The binder covers a largely helical, leucine-rich surface on a MerR family transcriptional regulator from Gammaproteobacteria. It is an 81-residue minibinder that meets this surface with two helices.

Target sequence: MSLLSGVIVENDFSVSFATLCQCCSVSEEQIISMIEYGIIEPLEPHMNVTYWQFSGDCIIRIKTAVRLQQDLGINLAGTALALELLDEIKSLRQQVHSLQRN

Starting binder sequence: HRLSKEDLREMVRLASEAGKAASALVTFFALLKQKVEEEAGEGDEEAERKVAMLEEMIEDAQESQGQTAQEVKDIVEENLQ

Co-folded model of the target and the binder:
């Protein structure tokens, strides 16, 4: 890791699998299912599960996914689709605003 | 007056794609709403709460689509003349 220079503007905070479960109050099984549905992704998915690290942004995303499941009563596949569409809308709107800046 | 033709074309394309994503989301929530209504018994307060939440999410997606479309329309009109 050579990120000690402090030049990173993006969040390079990472959390372990265990920390993610604790912070979000979800089981390891729930995290694995969310990865399978593409809701979150480990930073280095090729590594053994015991070494997986996740972006700190995953905490908010997992909590949002849990809220969607609980509030709407939909399964994980439906939750993943809703999140993907919401992400796409947000990303496209940001690109529009980027072009009209200045 | 700072936007190139290429920028305006890309802005229109991005707004169109955002509208398609919003329409897909509206359709998804509408289908969920229909399913909840079909499975609900009379006086099912939980079902009523879910329907109200889905209606709000549909309205929000439609409003977002309209806002983006109007913003781009205004910008294009300003820059084409």

Each design mutates the parent, meaning the best binder so far, and replaces it only if predicted affinity rises. All structures and outcomes here are computed, and none has been tested in the laboratory.

## Design 1: V72K

Problem: What happens when V72K puts a lysine in the binder's second helix?

Solution: Predicted affinity falls. The valine only grazes target V96, and with lysine the complex cannot be placed with confidence. A charge may be unwelcome beside this nonpolar residue, but no reliable contacts confirm that.

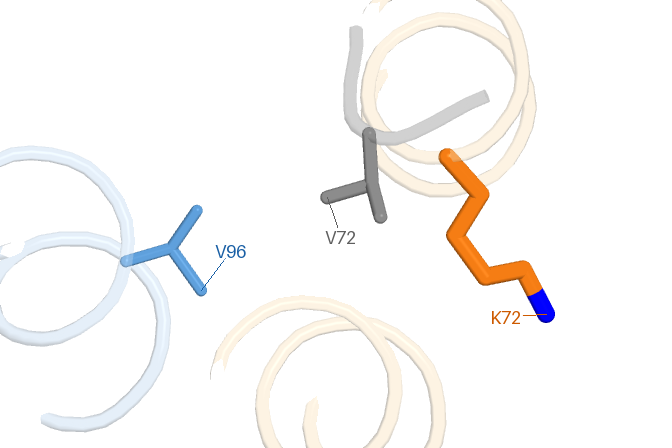
V72K is shown near target V96, with the old side chain gray, the new one orange and the target blue. Each close-up shows one of several predicted models, with close polar atoms joined by dashes; the text goes by what most predictions agree on, which may be fewer bonds.

## Design 2: I75T

Problem: How does I75T, a smaller and more polar residue in the second helix, fare?

Solution: It raises predicted affinity and becomes the parent. Isoleucine rests against target Q100, whereas threonine hydrogen-bonds to it, plausibly a better match for an amide. Binder L25 also gains contact with target A82.

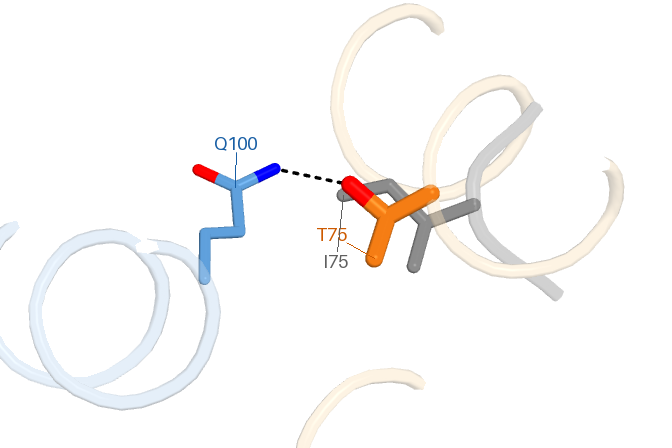
I75T is shown with target Q100.

## Design 3: L32V

Problem: L32V shortens a side chain in the first helix. What follows?

Solution: Predicted affinity rises, so the mutation is kept. Both residues touch target I74, and the contacts do not explain the gain.

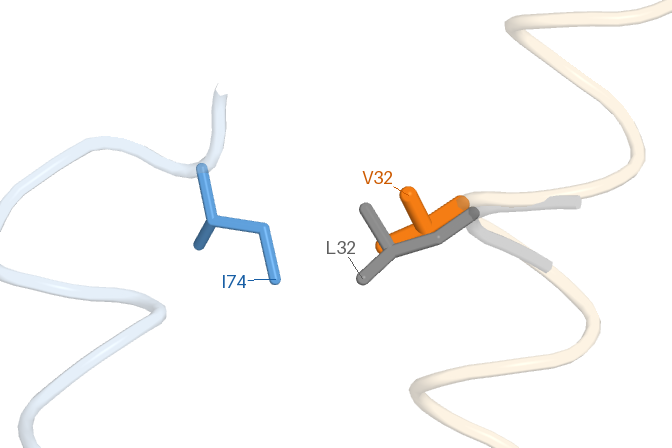
L32V appears beside target I74.

## Design 4: M53W

Problem: What does the large ring of M53W do in the second helix?

Solution: It lowers predicted affinity. Methionine lies against target D71 and L72, while tryptophan meets target R67, L68 and L72. Binder M57 loses its own contact with target L72, suggesting that the ring crowds a neighbour.

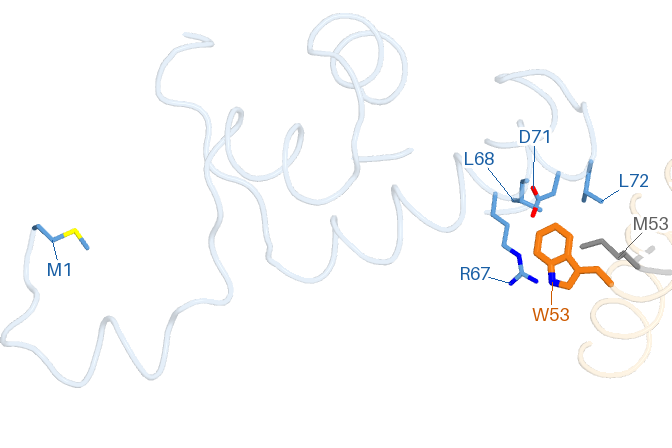
M53W is shown with target R67, L68, D71 and L72.

## Design 5: F28D

Problem: F28D trades a ring for an acid in the first helix. How does it compare?

Solution: Predicted affinity falls sharply. Phenylalanine nestles among target I74, G78 and L81, while the aspartate variant has no dependable modelled arrangement. Burying a charge on this nonpolar patch is probably costly.

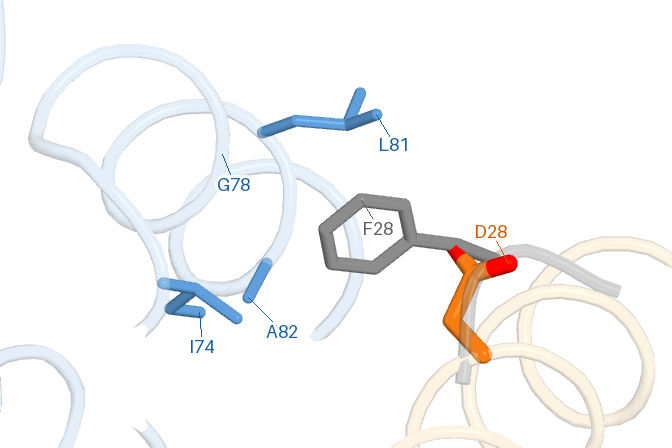
F28D is shown with target I74, G78, L81 and A82.

## Design 6: F28N

Problem: What about F28N, a neutral amide at the same position?

Solution: Again the fall in predicted affinity is large, and the binder's placement is uncertain. Charge alone therefore cannot explain both results. The likelier common cause is losing a broad hydrophobic ring over target G78, whose lack of a side chain leaves room to fill.

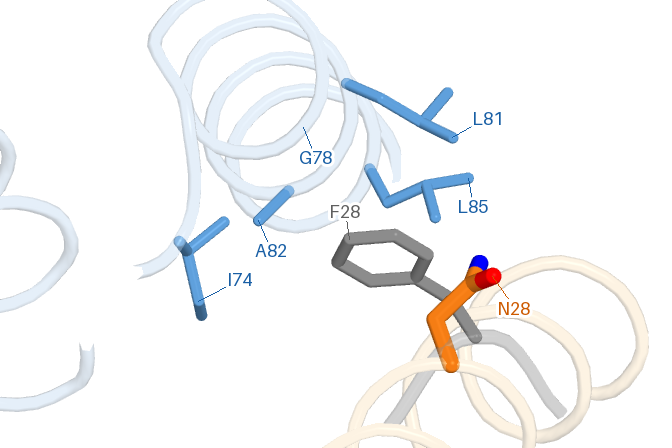
F28N appears with target I74, G78, L81, A82 and L85.

## Design 7: E17V

Problem: How does the first helix respond when E17V removes a negative charge?

Solution: Predicted affinity falls, although valine keeps the contact with target L92 and ends a close approach to the like-charged target E88. Binder L25 even gains target I89. The contacts leave this unexplained; valine's weaker preference for helices may matter at this position.

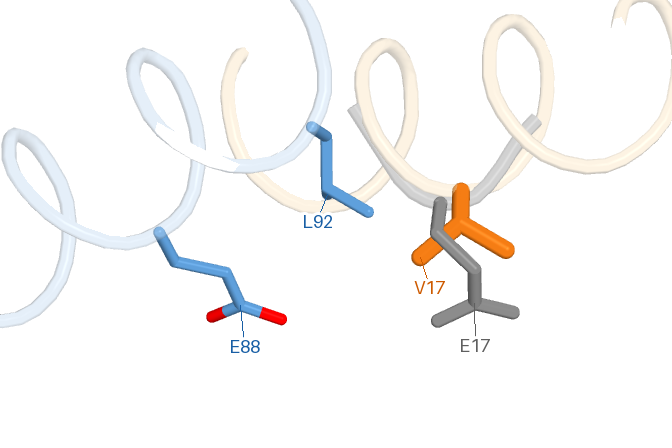
E17V is shown with target E88 and L92.

## Design 8: A18M

Problem: A18M lengthens a side chain in the first helix. What is the effect?

Solution: Predicted affinity rises, making this the parent. Alanine reaches only target L92, but methionine spans target I89, L92 and R93, probably filling spare space. Binder L25 gains target I89, and binder T68 exchanges its hydrogen bond to target R93 for contact with target V96.

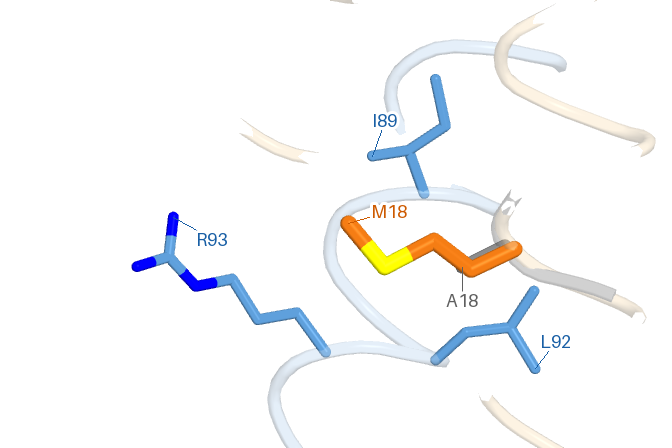
A18M appears with target I89, L92 and R93.

## Design 9: M11R

Problem: What comes of M11R, a positive charge early in the first helix?

Solution: The result is a fall in predicted affinity. Arginine retains methionine's contacts with target L99 and Q100 and hydrogen-bonds to the former's backbone. Target R93 also gains hydrogen bonds with binder S64 and T68 and a salt bridge with binder E71. These additions may not repay the cost of taking polar groups out of water.

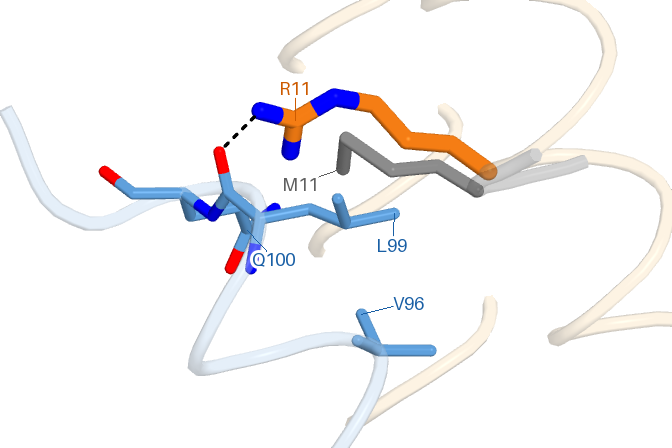
M11R is shown with target V96, L99 and Q100.

## Design 10: F29L

Problem: F29L replaces a first-helix ring with leucine. Where does it rank?

Solution: Predicted affinity holds about level, and the parent stays. Phenylalanine touches target A82, while leucine finds no lasting partner. That contact appears to contribute little, in contrast to those of binder F28.

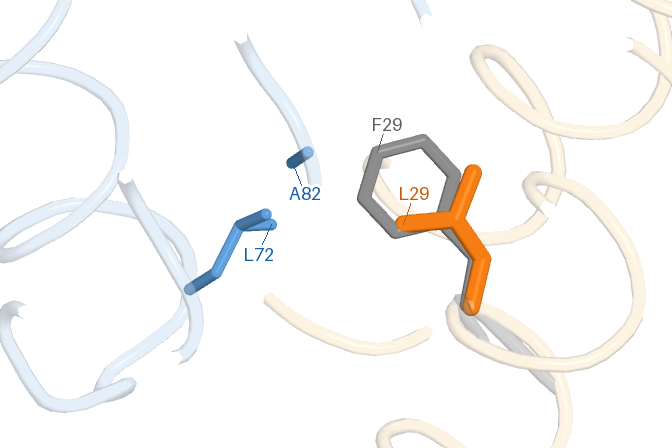
F29L appears with target L72 and A82.

## Design 11: L54Y

Problem: How does L54Y, which adds a ring and a hydroxyl to the second helix, perform?

Solution: Predicted affinity falls steeply. Tyrosine keeps leucine's contact with target L72 and adds a hydrogen bond to its backbone, but binder V32 loses target I74. The extra bulk may pry apart the nearby packing.

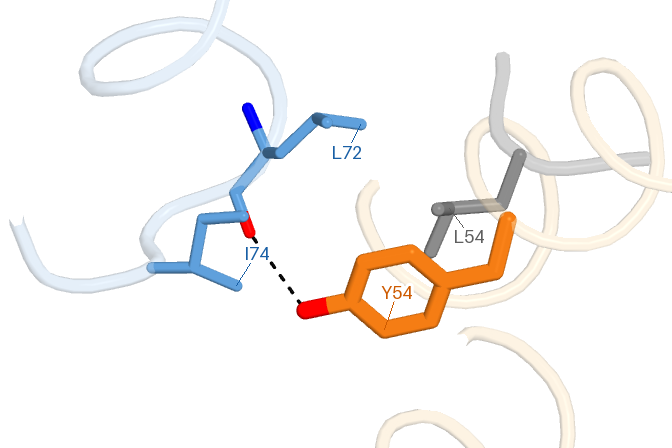
L54Y is shown with target L72 and I74.

## Design 12: A61I

Problem: A61I puts a larger, branched residue in the second helix. What changes?

Solution: Predicted affinity rises, and the mutation is carried forward. Alanine has no consistent partner, whereas isoleucine reaches L4 in the target's N-terminal loop. Binder F29 also gains target L3, and binder M53 and M57 gain target M1. The added hydrophobic surface seems to help seat this loop.

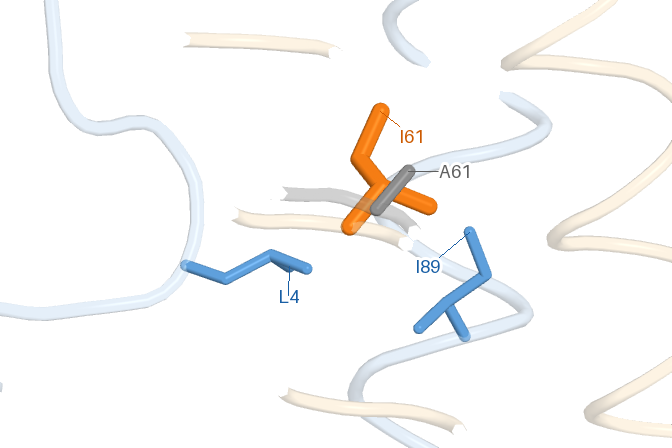
A61I appears with target L4 and I89.

## Design 13: E55L

Problem: What if E55L makes another second-helix position hydrophobic?

Solution: Predicted affinity is essentially unchanged. Neither residue stays in touch with the target, so leucine presumably has nothing to bury against. Binder E56 loses its hydrogen bond to the backbone of target M1, at no evident cost.

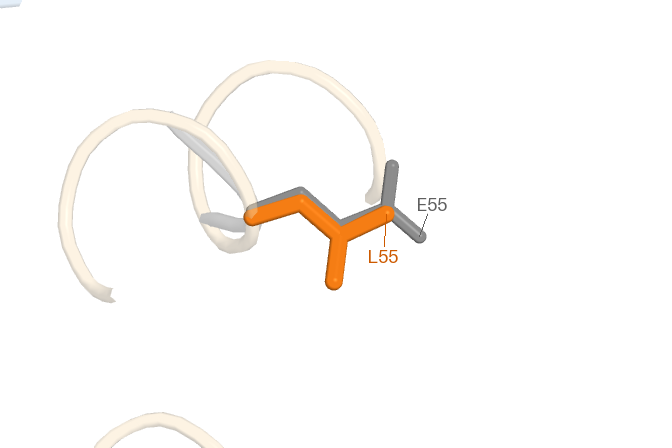
E55L is shown with no target residue close enough to draw.

## Design 14: M57W

Problem: M57W swaps a flexible chain for a rigid ring in the second helix. How does it fare?

Solution: It brings predicted affinity down. Tryptophan keeps target L3 and L72 and adds target R67 and L68, but both it and binder M53 lose target M1. Methionine may fit better between the target's loop and helix.

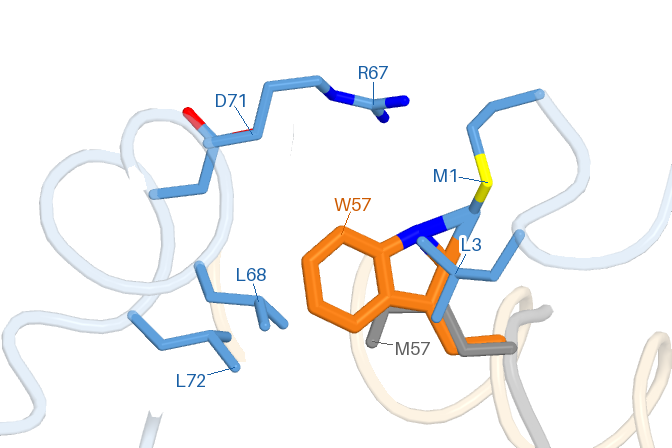
M57W is shown with target M1, L3, R67, L68 and L72.

## Design 15: E10L

Problem: What does E10L, from acidic to nonpolar, do early in the first helix?

Solution: It leaves predicted affinity about the same. Either residue leans on target L99, so glutamate's carbon stem may already suffice. The hydrogen bond from binder E56 to target M1 is lost here too.

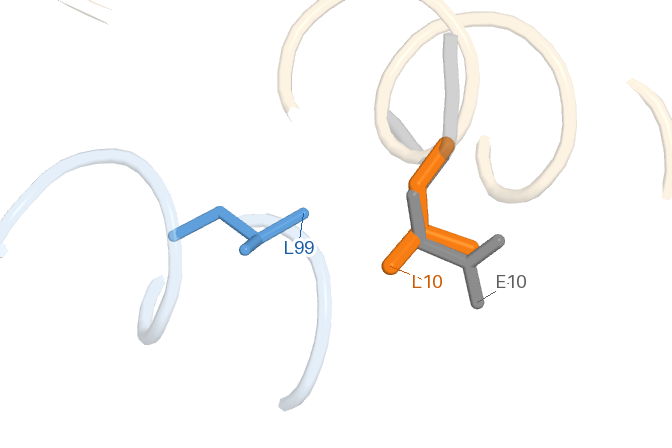
E10L appears beside target L99.

## Design 16: E17Q

Problem: E17Q removes a first-helix charge while preserving shape. What results?

Solution: Predicted affinity barely moves. Glutamine still touches target L92, and relieving the like-charge pairing with target E88 brings no clear benefit. This suggests that valine's loss here stems from its shape rather than its neutrality.

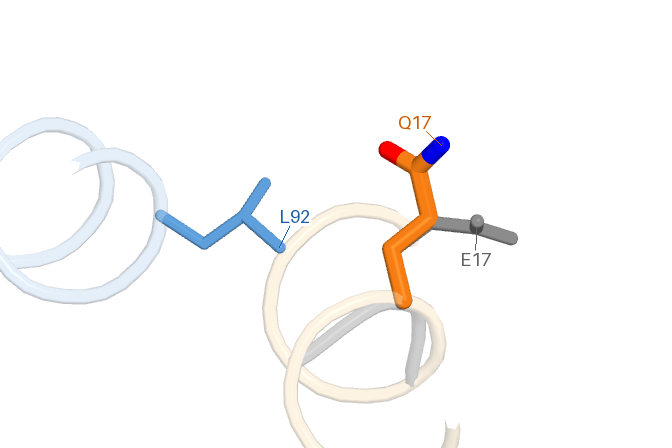
E17Q is shown with target L92.

## Design 17: E56F

Problem: How does E56F, a ring in place of a second-helix acid, compare?

Solution: Predicted affinity remains similar, so the parent stands. Phenylalanine replaces the hydrogen bond to the backbone of target M1 with packing against target M1 and S2, while binder M53 loses target M1. Gains and losses may cancel.

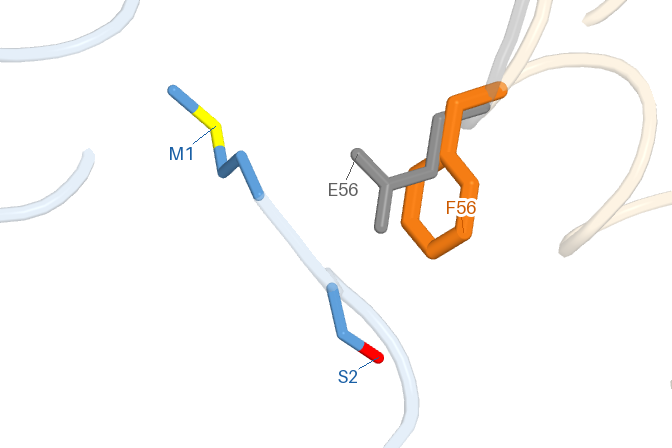
E56F appears with target M1 and S2.

## What this target wants

The best binder is design 12, carrying A18M/L32V/A61I/I75T. Its predicted affinity is far above that of the start, and its interface is modelled with confidence.

Final binder sequence: HRLSKEDLREMVRLASEMGKAASALVTFFALVKQKVEEEAGEGDEEAERKVAMLEEMIEDIQESQGQTAQEVKDTVEENLQ

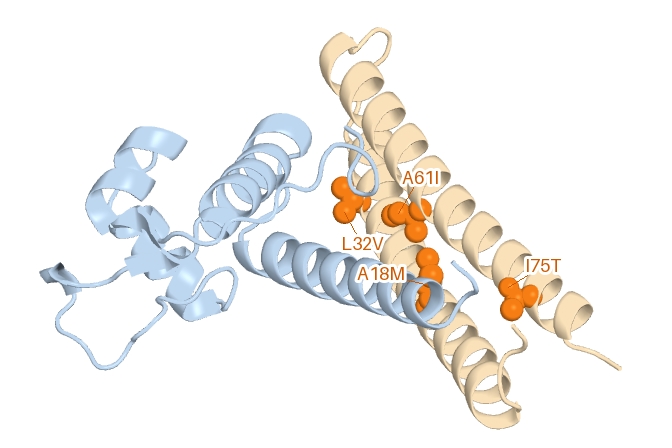
The final complex shows the target in pale blue and the binder in pale orange, with the A18M/L32V/A61I/I75T side chains as orange spheres.

On the binder's first helix, the predictions favor a continuous hydrophobic face. Binder F28 covers target I74, G78, L81 and A82, binder L25 continues the packing, and the long binder M18 reaches target I89, L92 and R93. Valine is preferred to leucine at 32, methionine to arginine at 11, and glutamate or glutamine to valine at 17.

On the second helix, they favor the nonaromatic M53, L54 and M57 around target L72, and isoleucine at 61 against target L4. Threonine is preferred at 75, although its hydrogen bond to target Q100 is not seen in the final model. There, binder D60, S64 and E71 hydrogen-bond to target S2, R93 and H97, respectively.

The predictions argue against small polar residues at binder position 28, lysine at 72, and bulky rings at 53, 54 and 57, while tolerating the mutations tried at 10, 29, 55 and 56. They tend to reward filling open space without disturbing neighbours, and an extra hydrogen bond alone does not ensure higher predicted affinity.